Shaping a minibinder against a PadR-family regulator

The target was a DNA-binding transcriptional regulator of the PadR family, from Actinomycetota, possibly just one domain of it. Its site spanned helices, neighboring loops and a little strand, mixing aromatic, small polar and positively charged side chains. The binder was a 63-residue miniprotein that met this surface with two helices. All structures and outcomes here were computed, and none came from an assay.

The target sequence: MVRELNATAASLLGFLHEGPRTGWDLVGMTQRRIGKFWSITTSQVYRELAAMDRSGLVEAGESGPRDRKPYTITGAGRAAFAEWIDRDPGPENIRHPLLLTVAFGAHLPPERLREMLTAHREVHERQLAEYESVLAGGEPDEFGIATLEYGIRYERAALDWFDAVADRLPTDTTVER

The starting binder: LFYFLSNGFYSKEEIEMYFEITDEIAEDMKESGNATEEDYAELDEMMFLLVEAEAALDEYYNQ

Computed backbone of the complex, before any changes:
């Protein structure tokens, strides 16, 4: 039965090109390198490694005294990754809870909506500062810089929107257009 | 956990619940910054046991 490579499995195979890693090593790598735009749980990492070991895409090494298994990518794993990365990535699937709330903002007291916007603006401000700090540290390679710059531009545009929208919202609960 | 699963009191829903609980433990360990090497080894073992339990359940239903 032919198994299609999912994004979690492909990400792990991508990281394993750099050498053998344990499941916990890979959890850390997912968080540091792609966690800002791609959510992977600890259990997903371990489950995919086991599945890939069974299908021959990786090989589990000997368990140590603490049950830590390093995994090594195989030739089949490298071929599967090469095929996967050559695919068209497809369109984004975006869910934006704050914008959904704003779309129905007439159902909120204006003060409550402004509180939400202020709180969320602070989150984006902190996120932008974090991205700028990582960029200034000079650690990402050119591909890591490319994804980081996407995040920086996104956060700057979001902050511009927060500043603009505050002036456009009504000041009482009964305003309609 | 292993003894519980070996006694046949599990389902796919129960295994998924244990994955979720173990994921929460992993997140707490990362946030705390106080996790020891032993804590990481226990987490790894818990994940390994859950993965094996899931595989065994899948084989049982595919017989």
């Amino acid at each position: 039965m032919v198994r299609e490579l999912n994004a979690t499995a492909a990400s792990l195979l991508g990281f394993l090109h750099e050498g053998p890693r344990t499941g916990w090593d890979l959890v850390g790598m997912t968080q540091r390198r792609i966690g800002k735009f791609w959510s992977i749980t600890t259990s997903q990492v371990y489950r995919e490694l086991a599945a890939m070991d069974r299908s021959g895409l990786v090989e589990a090494g000997e368990s140590g005294p603490r049950d830590r298994k390093p995994y090594t990518i195989t030739g089949a794993g490298r071929a599967a990754f090469a095929e996967w990365i050559d695919r068209d990535p497809g369109p984004e699937n975006i869910r934006h809870p704050l914008l959904l709330t704003v779309a129905f903002g007439a159902h909120l007291p204006p003060e409550r909506l402004r509180e939400m916007l202020t709180a969320h603006r602070e989150v984006h401000e902190r996120q932008l500062a974090e991205y700028e700090s990582v960029l200034a540290g000079g650690e990402p390679d050119e591909f890591g810089i490319a994804t980081l710059e996407y995040g920086i531009r996104y956060e700057r545009a979001a902050l511009d929107w927060f500043d603009a929208v505050a002036d456009r919202l009504p000041t009482d609960t009964t305003v309609e257009r | 956990l292993f003894y519980f699963l070996s006694n046949g009191f599990y389902s796919k829903e129960e295994i998924e619940m244990y994955f979720e609980i173990t994921d929460e433990i992993a997140e707490d360990m990362k946030e705390s910054g106080n996790a020891t090497e032993e804590d990481y080894a226990e987490l790894d073992e818990m994940m390994f046991l859950l993965v094996e339990a899931e595989a065994a359940l899948d084989e049982y239903y595919n017989q």

A script chose the changes, always in the binder, and each mutant was built on the running best and compared with it.

We began with Glu16Lys/Phe48Leu. On the binder's first helix, Glu16 formed a salt bridge with target Arg47; on the second, Phe48 rested against target Lys69. The bottom line was poorer predicted binding. Leu48 reached target Tyr46, but Lys16 had no steady partner. Putting a positive charge near an arginine probably hurt, though the leucine may have contributed.

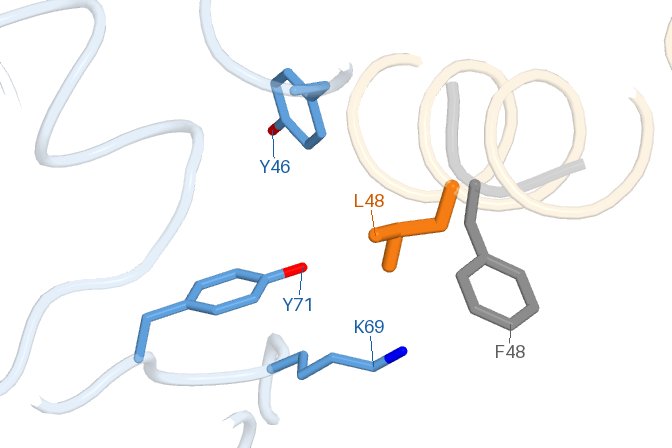
Phe48Leu beside target Tyr46, Lys69 and Tyr71, with the old side chain gray, the new one orange and target residues blue. Each close-up shows one of several predicted models, with close polar atoms joined by dashes; the text goes by what most predictions agree on, which may be fewer bonds.

Next came Asp23Pro/Lys30Phe, both in the first helix. Asp23 hydrogen-bonded to the backbone of target Thr42 and Ser43 and to the Ser43 side chain, while Lys30 lay against target Trp24 and Gln31. With these changes, the target was predicted to be held far more weakly. No reliable binding arrangement emerged. Proline cannot reproduce those side-chain hydrogen bonds and strains a helix, making it the likelier culprit.

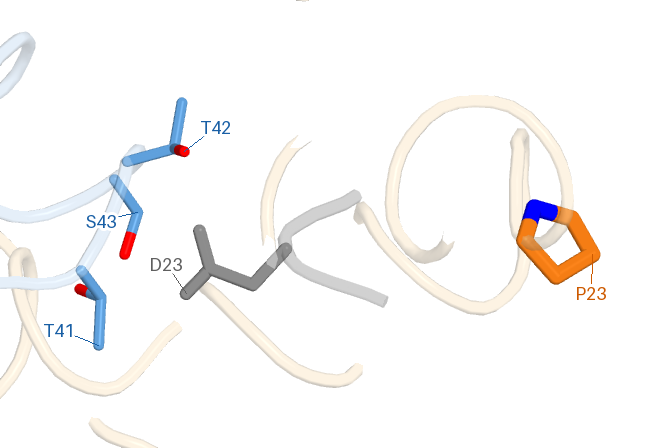
Asp23Pro laid onto the earlier pose, near target Thr41, Thr42 and Ser43.

Lys30Asn/Glu54Trp replaced that same lysine and a second-helix glutamate that also paired with target Arg47. For this mutant, the computed strength of binding shrank sharply. Asn30 hydrogen-bonded to target Gln31, but Trp54 found no lasting contact, and the binder's Glu16 lost its salt bridge too. Leaving the arginine without its acidic partners plausibly explained much of the drop.

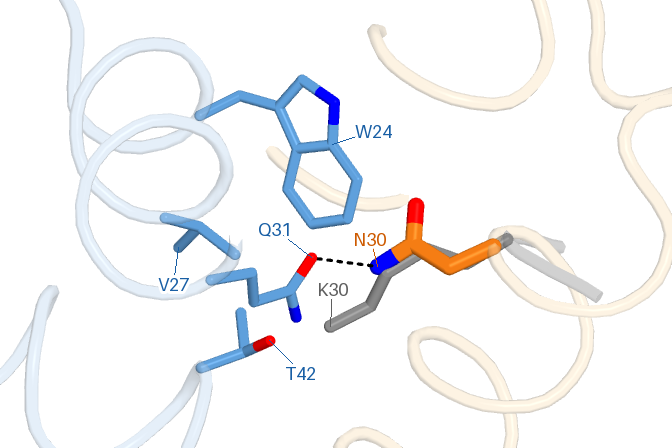
Lys30Asn among target Trp24, Val27, Gln31 and Thr42.

Ala41Asn/Asp44Glu altered the second helix. Ala41 touched target Arg66, while Asp44 hydrogen-bonded to target Tyr46 and leaned on both that residue and target Arg68. Following these changes, the binder was expected to bind more tightly, and it became the running best. Asn41 hydrogen-bonded to target Arg68. Glu44 kept the aspartate's contacts and added a hydrogen bond to the backbone of target Lys69. Extra polar reach seemed to suit this loop, although neither change was tested alone.

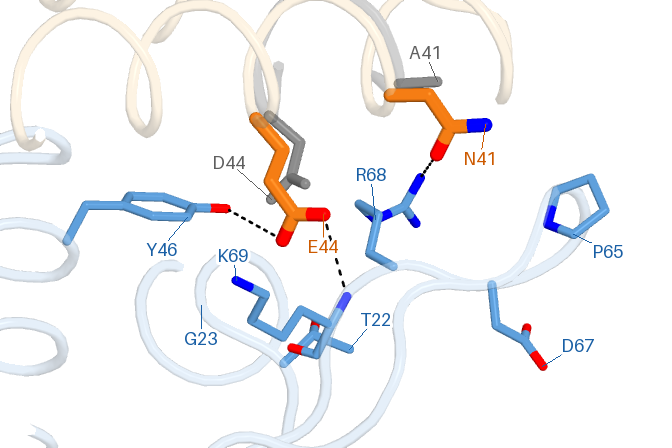
Asp44Glu and Ala41Asn beside target Tyr46, Asp67, Arg68 and Lys69.

Glu16Gln/Lys30Tyr revisited the salt bridge to target Arg47 and the lysine lying on target Trp24. Predicted binding came out essentially unaffected, and the running best stayed. Gln16 hydrogen-bonded to the arginine, and Tyr30 contacted target Trp24 and Gln31. A neutral polar partner apparently sufficed at position 16, at least in this combination and with binder Glu54 still present.

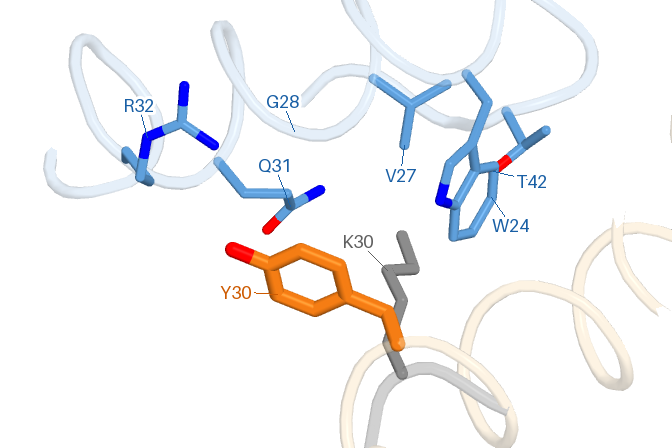
Lys30Tyr near target Trp24, Val27, Gln31 and Thr42.

In Ala26Leu/Glu44Leu, the first-helix alanine had sat against target Trp24 and Thr42, and the glutamate had linked target Tyr46 with the Arg68 and Lys69 loop. The modelled hold on the target became much weaker. The binder settled into a different pose, with neither leucine steadily engaged. Leucine could not supply the glutamate's hydrogen bonds, and it may also have been too bulky at position 26.

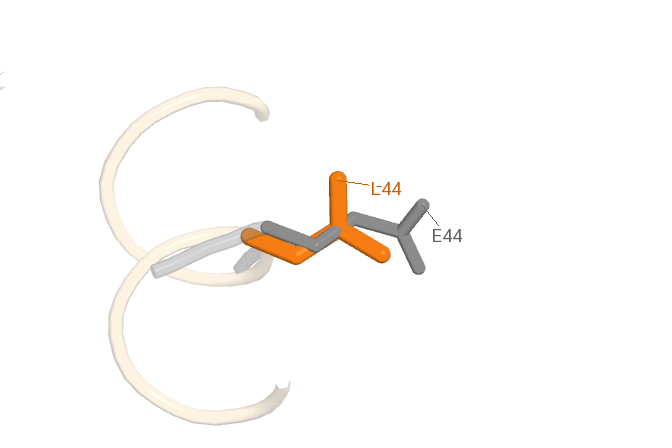
Glu44Leu with the old binder laid onto the new pose, where no target residue is close enough to draw.

Tyr40Val/Glu54Ala involved a second-helix tyrosine resting on target Trp24 and a glutamate paired with target Arg47. Predicted binding strength fell steeply, and the binder could not be placed with confidence. Alanine could not form the salt bridge, and valine is short and poorly suited to helices, so either might have been responsible.

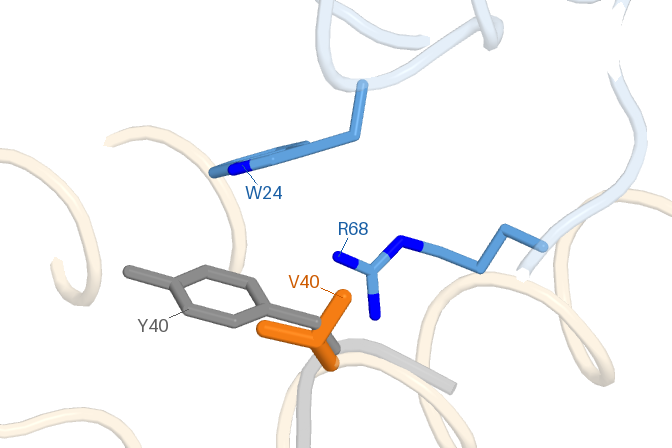
Tyr40Val laid onto the earlier pose, beside target Trp24 and Arg68.

Then came Asp23Phe/Phe48Met. The aspartate bonded to target Thr42 and Ser43, and the phenylalanine by now touched target Tyr46 as well as Lys69. This binder was expected to bind far less tightly. It had no dependable pose. A large nonpolar ring probably fitted badly where a compact carboxylate had accepted hydrogen bonds, though the methionine's share remained unknown.

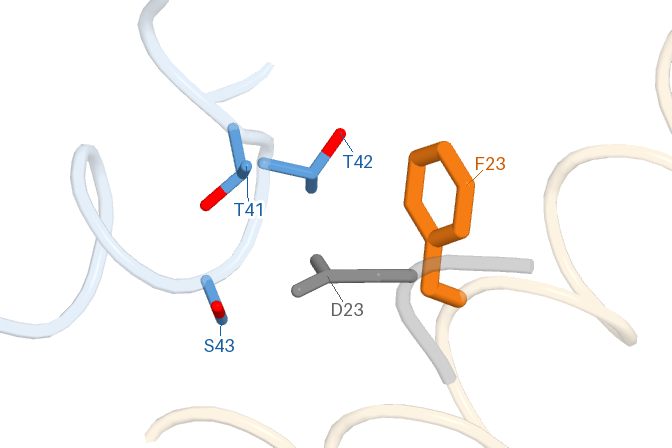
Asp23Phe beside target Thr41, Thr42 and Ser43.

Tyr3Asp/Tyr40Lys exchanged a loop tyrosine with no steady target contact and the tyrosine on target Trp24. The verdict was improved predicted binding, and this mutant became the running best. Asp3 stayed out of the interface, while Lys40 lay against both target Trp24 and Arg68. Binder Met29 also came onto that tryptophan as Ala26 left it. Lysine's long, flexible chain may have allowed better packing, but an indirect effect of Asp3 could not be excluded.

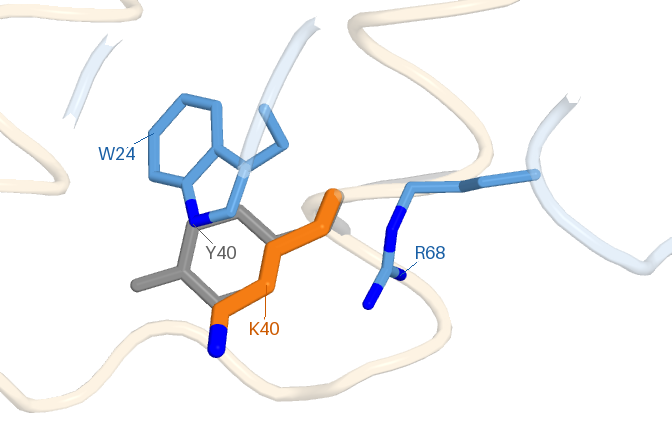
Tyr40Lys with target Trp24 and Arg68.

Phe48His/Val51Met changed neighbors on the second helix, the phenylalanine against target Tyr46 and Lys69 and the valine against target Arg47. The target was predicted to be held much more loosely. The pose shifted, and neither new residue kept a steady contact. A more polar ring at 48, a longer chain at 51, or both may have disturbed the nonpolar fit.

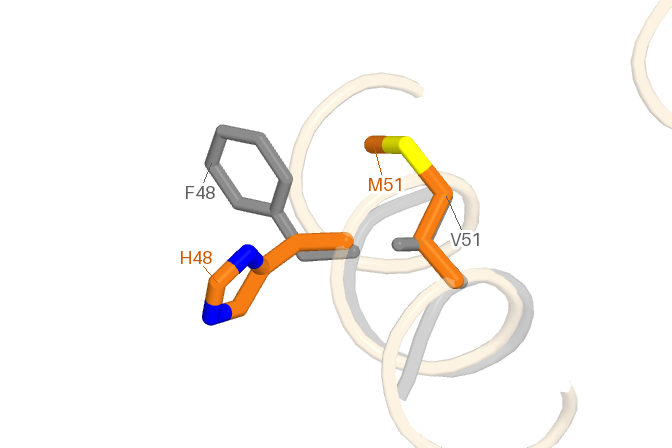
Phe48His and Val51Met with the old binder laid onto the new pose, with no target residue near enough to draw.

Phe48Ile/Ala55Val replaced the same phenylalanine and a second-helix alanine that only grazed target Arg54. The computed strength of binding persisted at about the same level, so the changes were not kept. Ile48 just brushed target Tyr46 and Lys69, and Val55 remained marginal. Close aromatic packing at 48 therefore seemed dispensable here.

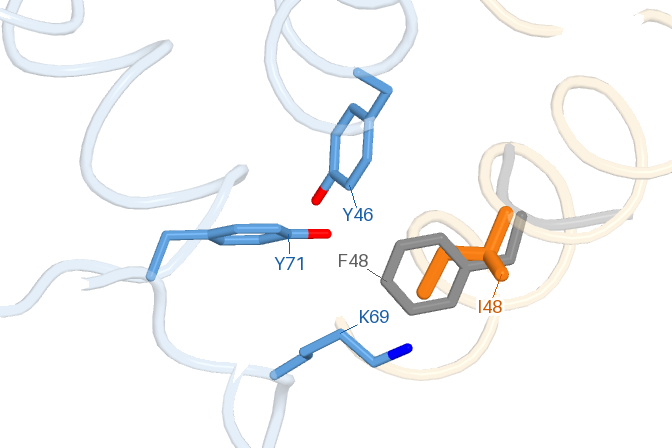
Phe48Ile near target Tyr46, Lys69 and Tyr71.

In Asn41Gln/Glu45Ile, the asparagine had been hydrogen-bonding to target Arg68 and the backbone of target Arg66, while the second-helix glutamate had no steady partner. The mutant was expected to bind far less tightly. Gln41 merely skimmed the target loop, Ile45 made no lasting contact, and binder Glu44 lost its hydrogen bond to target Tyr46. The longer amide may have upset this polar network, though the isoleucine could also have mattered.

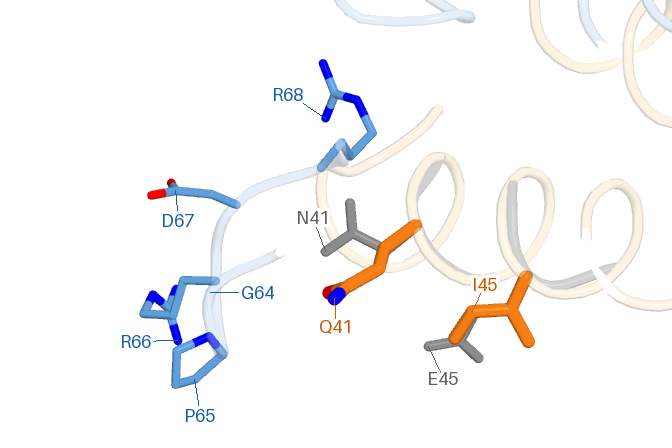
Asn41Gln and Glu45Ile by the target loop from Gly64 to Arg68.

Asp23Asn/Lys40Pro addressed the aspartate at target Thr42 and Ser43 and the lysine against target Trp24 and Arg68. The result was poorer predicted binding. Asn23 kept hydrogen bonds to Ser43 but not to the Thr42 backbone, and Pro40 still touched both of the lysine's partners. Binder Ala26 regained target Trp24, while binder Lys30 lost a contact with target Val27. The amide was probably an incomplete substitute for the carboxylate, and proline may have strained the helix.

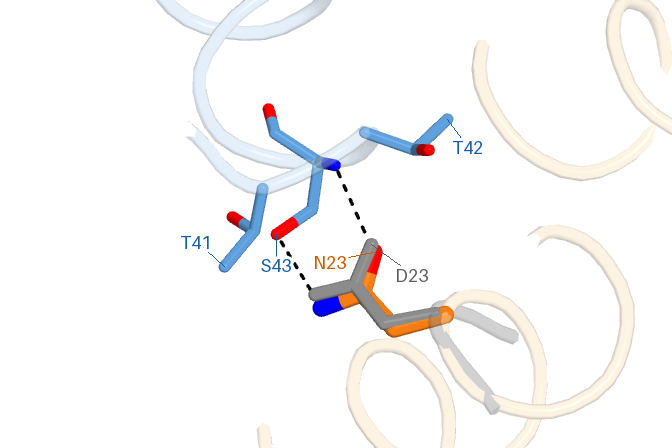
Asp23Asn beside target Thr41, Thr42 and Ser43.

Glu44Ser/Val51Ala shortened the glutamate spanning target Tyr46, Arg68 and Lys69 and the valine on target Arg47. The predicted grip on the target weakened greatly. The binder adopted another pose, with neither residue in steady contact. Serine was presumably too short to replace the glutamate, and alanine offered less surface for packing.

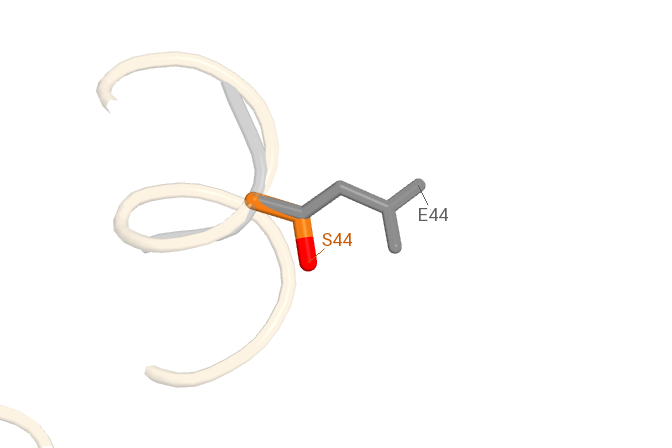
Glu44Ser with the old binder laid onto the new pose, where no target residue lies within drawing range.

With Met47Glu/Ala55Ile, the old second-helix methionine had nestled against target Thr42, Ser43 and Tyr46, and the alanine had lightly touched target Arg54. Computed binding strength dropped a long way, and no credible pose was found. Putting a charge into the middle of a packed interface seemed the likelier cause, since position 55 was peripheral and had tolerated valine.

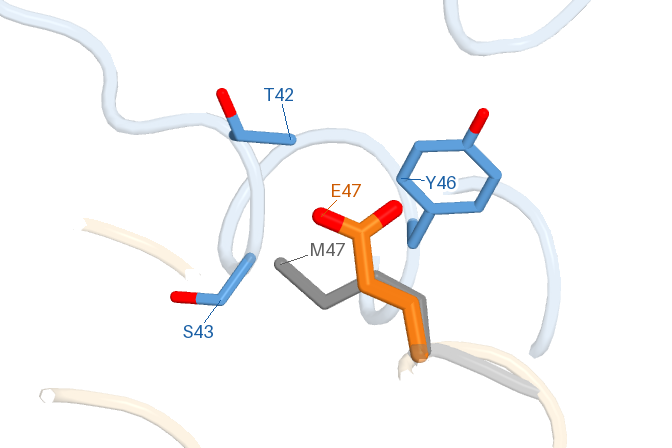
Met47Glu laid onto the earlier pose, near target Thr42, Ser43 and Tyr46.

Phe19Leu/Phe48Lys replaced a first-helix ring lying on target Ser43 and Arg47 and the ring against target Tyr46 and Lys69. This binder was predicted to bind much less tightly. Its placement on the target was uncertain. Leucine may have covered too little surface, and the new lysine may have been repelled by target Lys69.

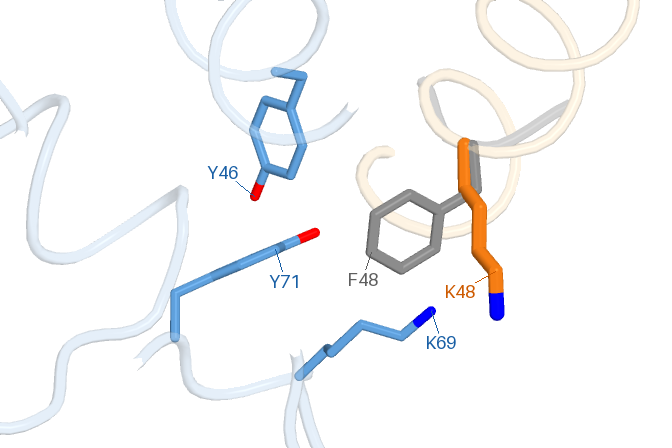
Phe48Lys laid onto the earlier pose, beside target Tyr46, Lys69 and Tyr71.

The best design overall thus carried Tyr3Asp/Tyr40Lys/Ala41Asn/Asp44Glu. It was predicted to bind far better than the start, with a confidently modelled interface.

Its sequence: LFDFLSNGFYSKEEIEMYFEITDEIAEDMKESGNATEEDKNELEEMMFLLVEAEAALDEYYNQ

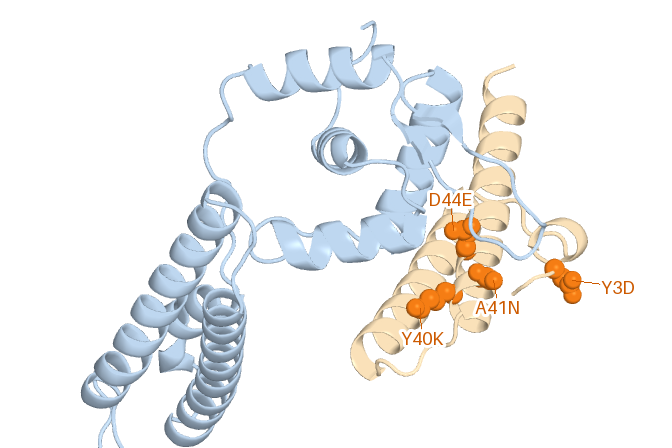
The final complex, with the target pale blue, the binder pale orange and side chains that differ from the start as orange spheres.

So what did this target want? Since the changes came in pairs, the lessons for single positions remained inferences. The predictions favored well-placed polar groups: binder Asp23 at target Thr42 and Ser43, Glu44 between target Tyr46 and the Lys69 backbone, and Asn41 at target Arg66 and Arg68. They also favored acidic partners for the target's arginines, with binder Glu37 at Arg68 and Glu54 and Glu16 at Arg47, although glutamine was tolerated at 16.

Between those contacts, the preferred designs kept nonpolar Phe19, Met47 and Val51, with phenylalanine or isoleucine at 48. They covered target Trp24 with the binder's Met29, Leu43, Lys40 and a long or aromatic side chain at 30, while Ala26 stayed small. The predictions argued against prolines in the helices, a charge at binder position 47, lysines facing target Arg47 or Lys69, and nonpolar or much shorter replacements for the hydrogen-bonding side chains at binder positions 23, 44 and 54.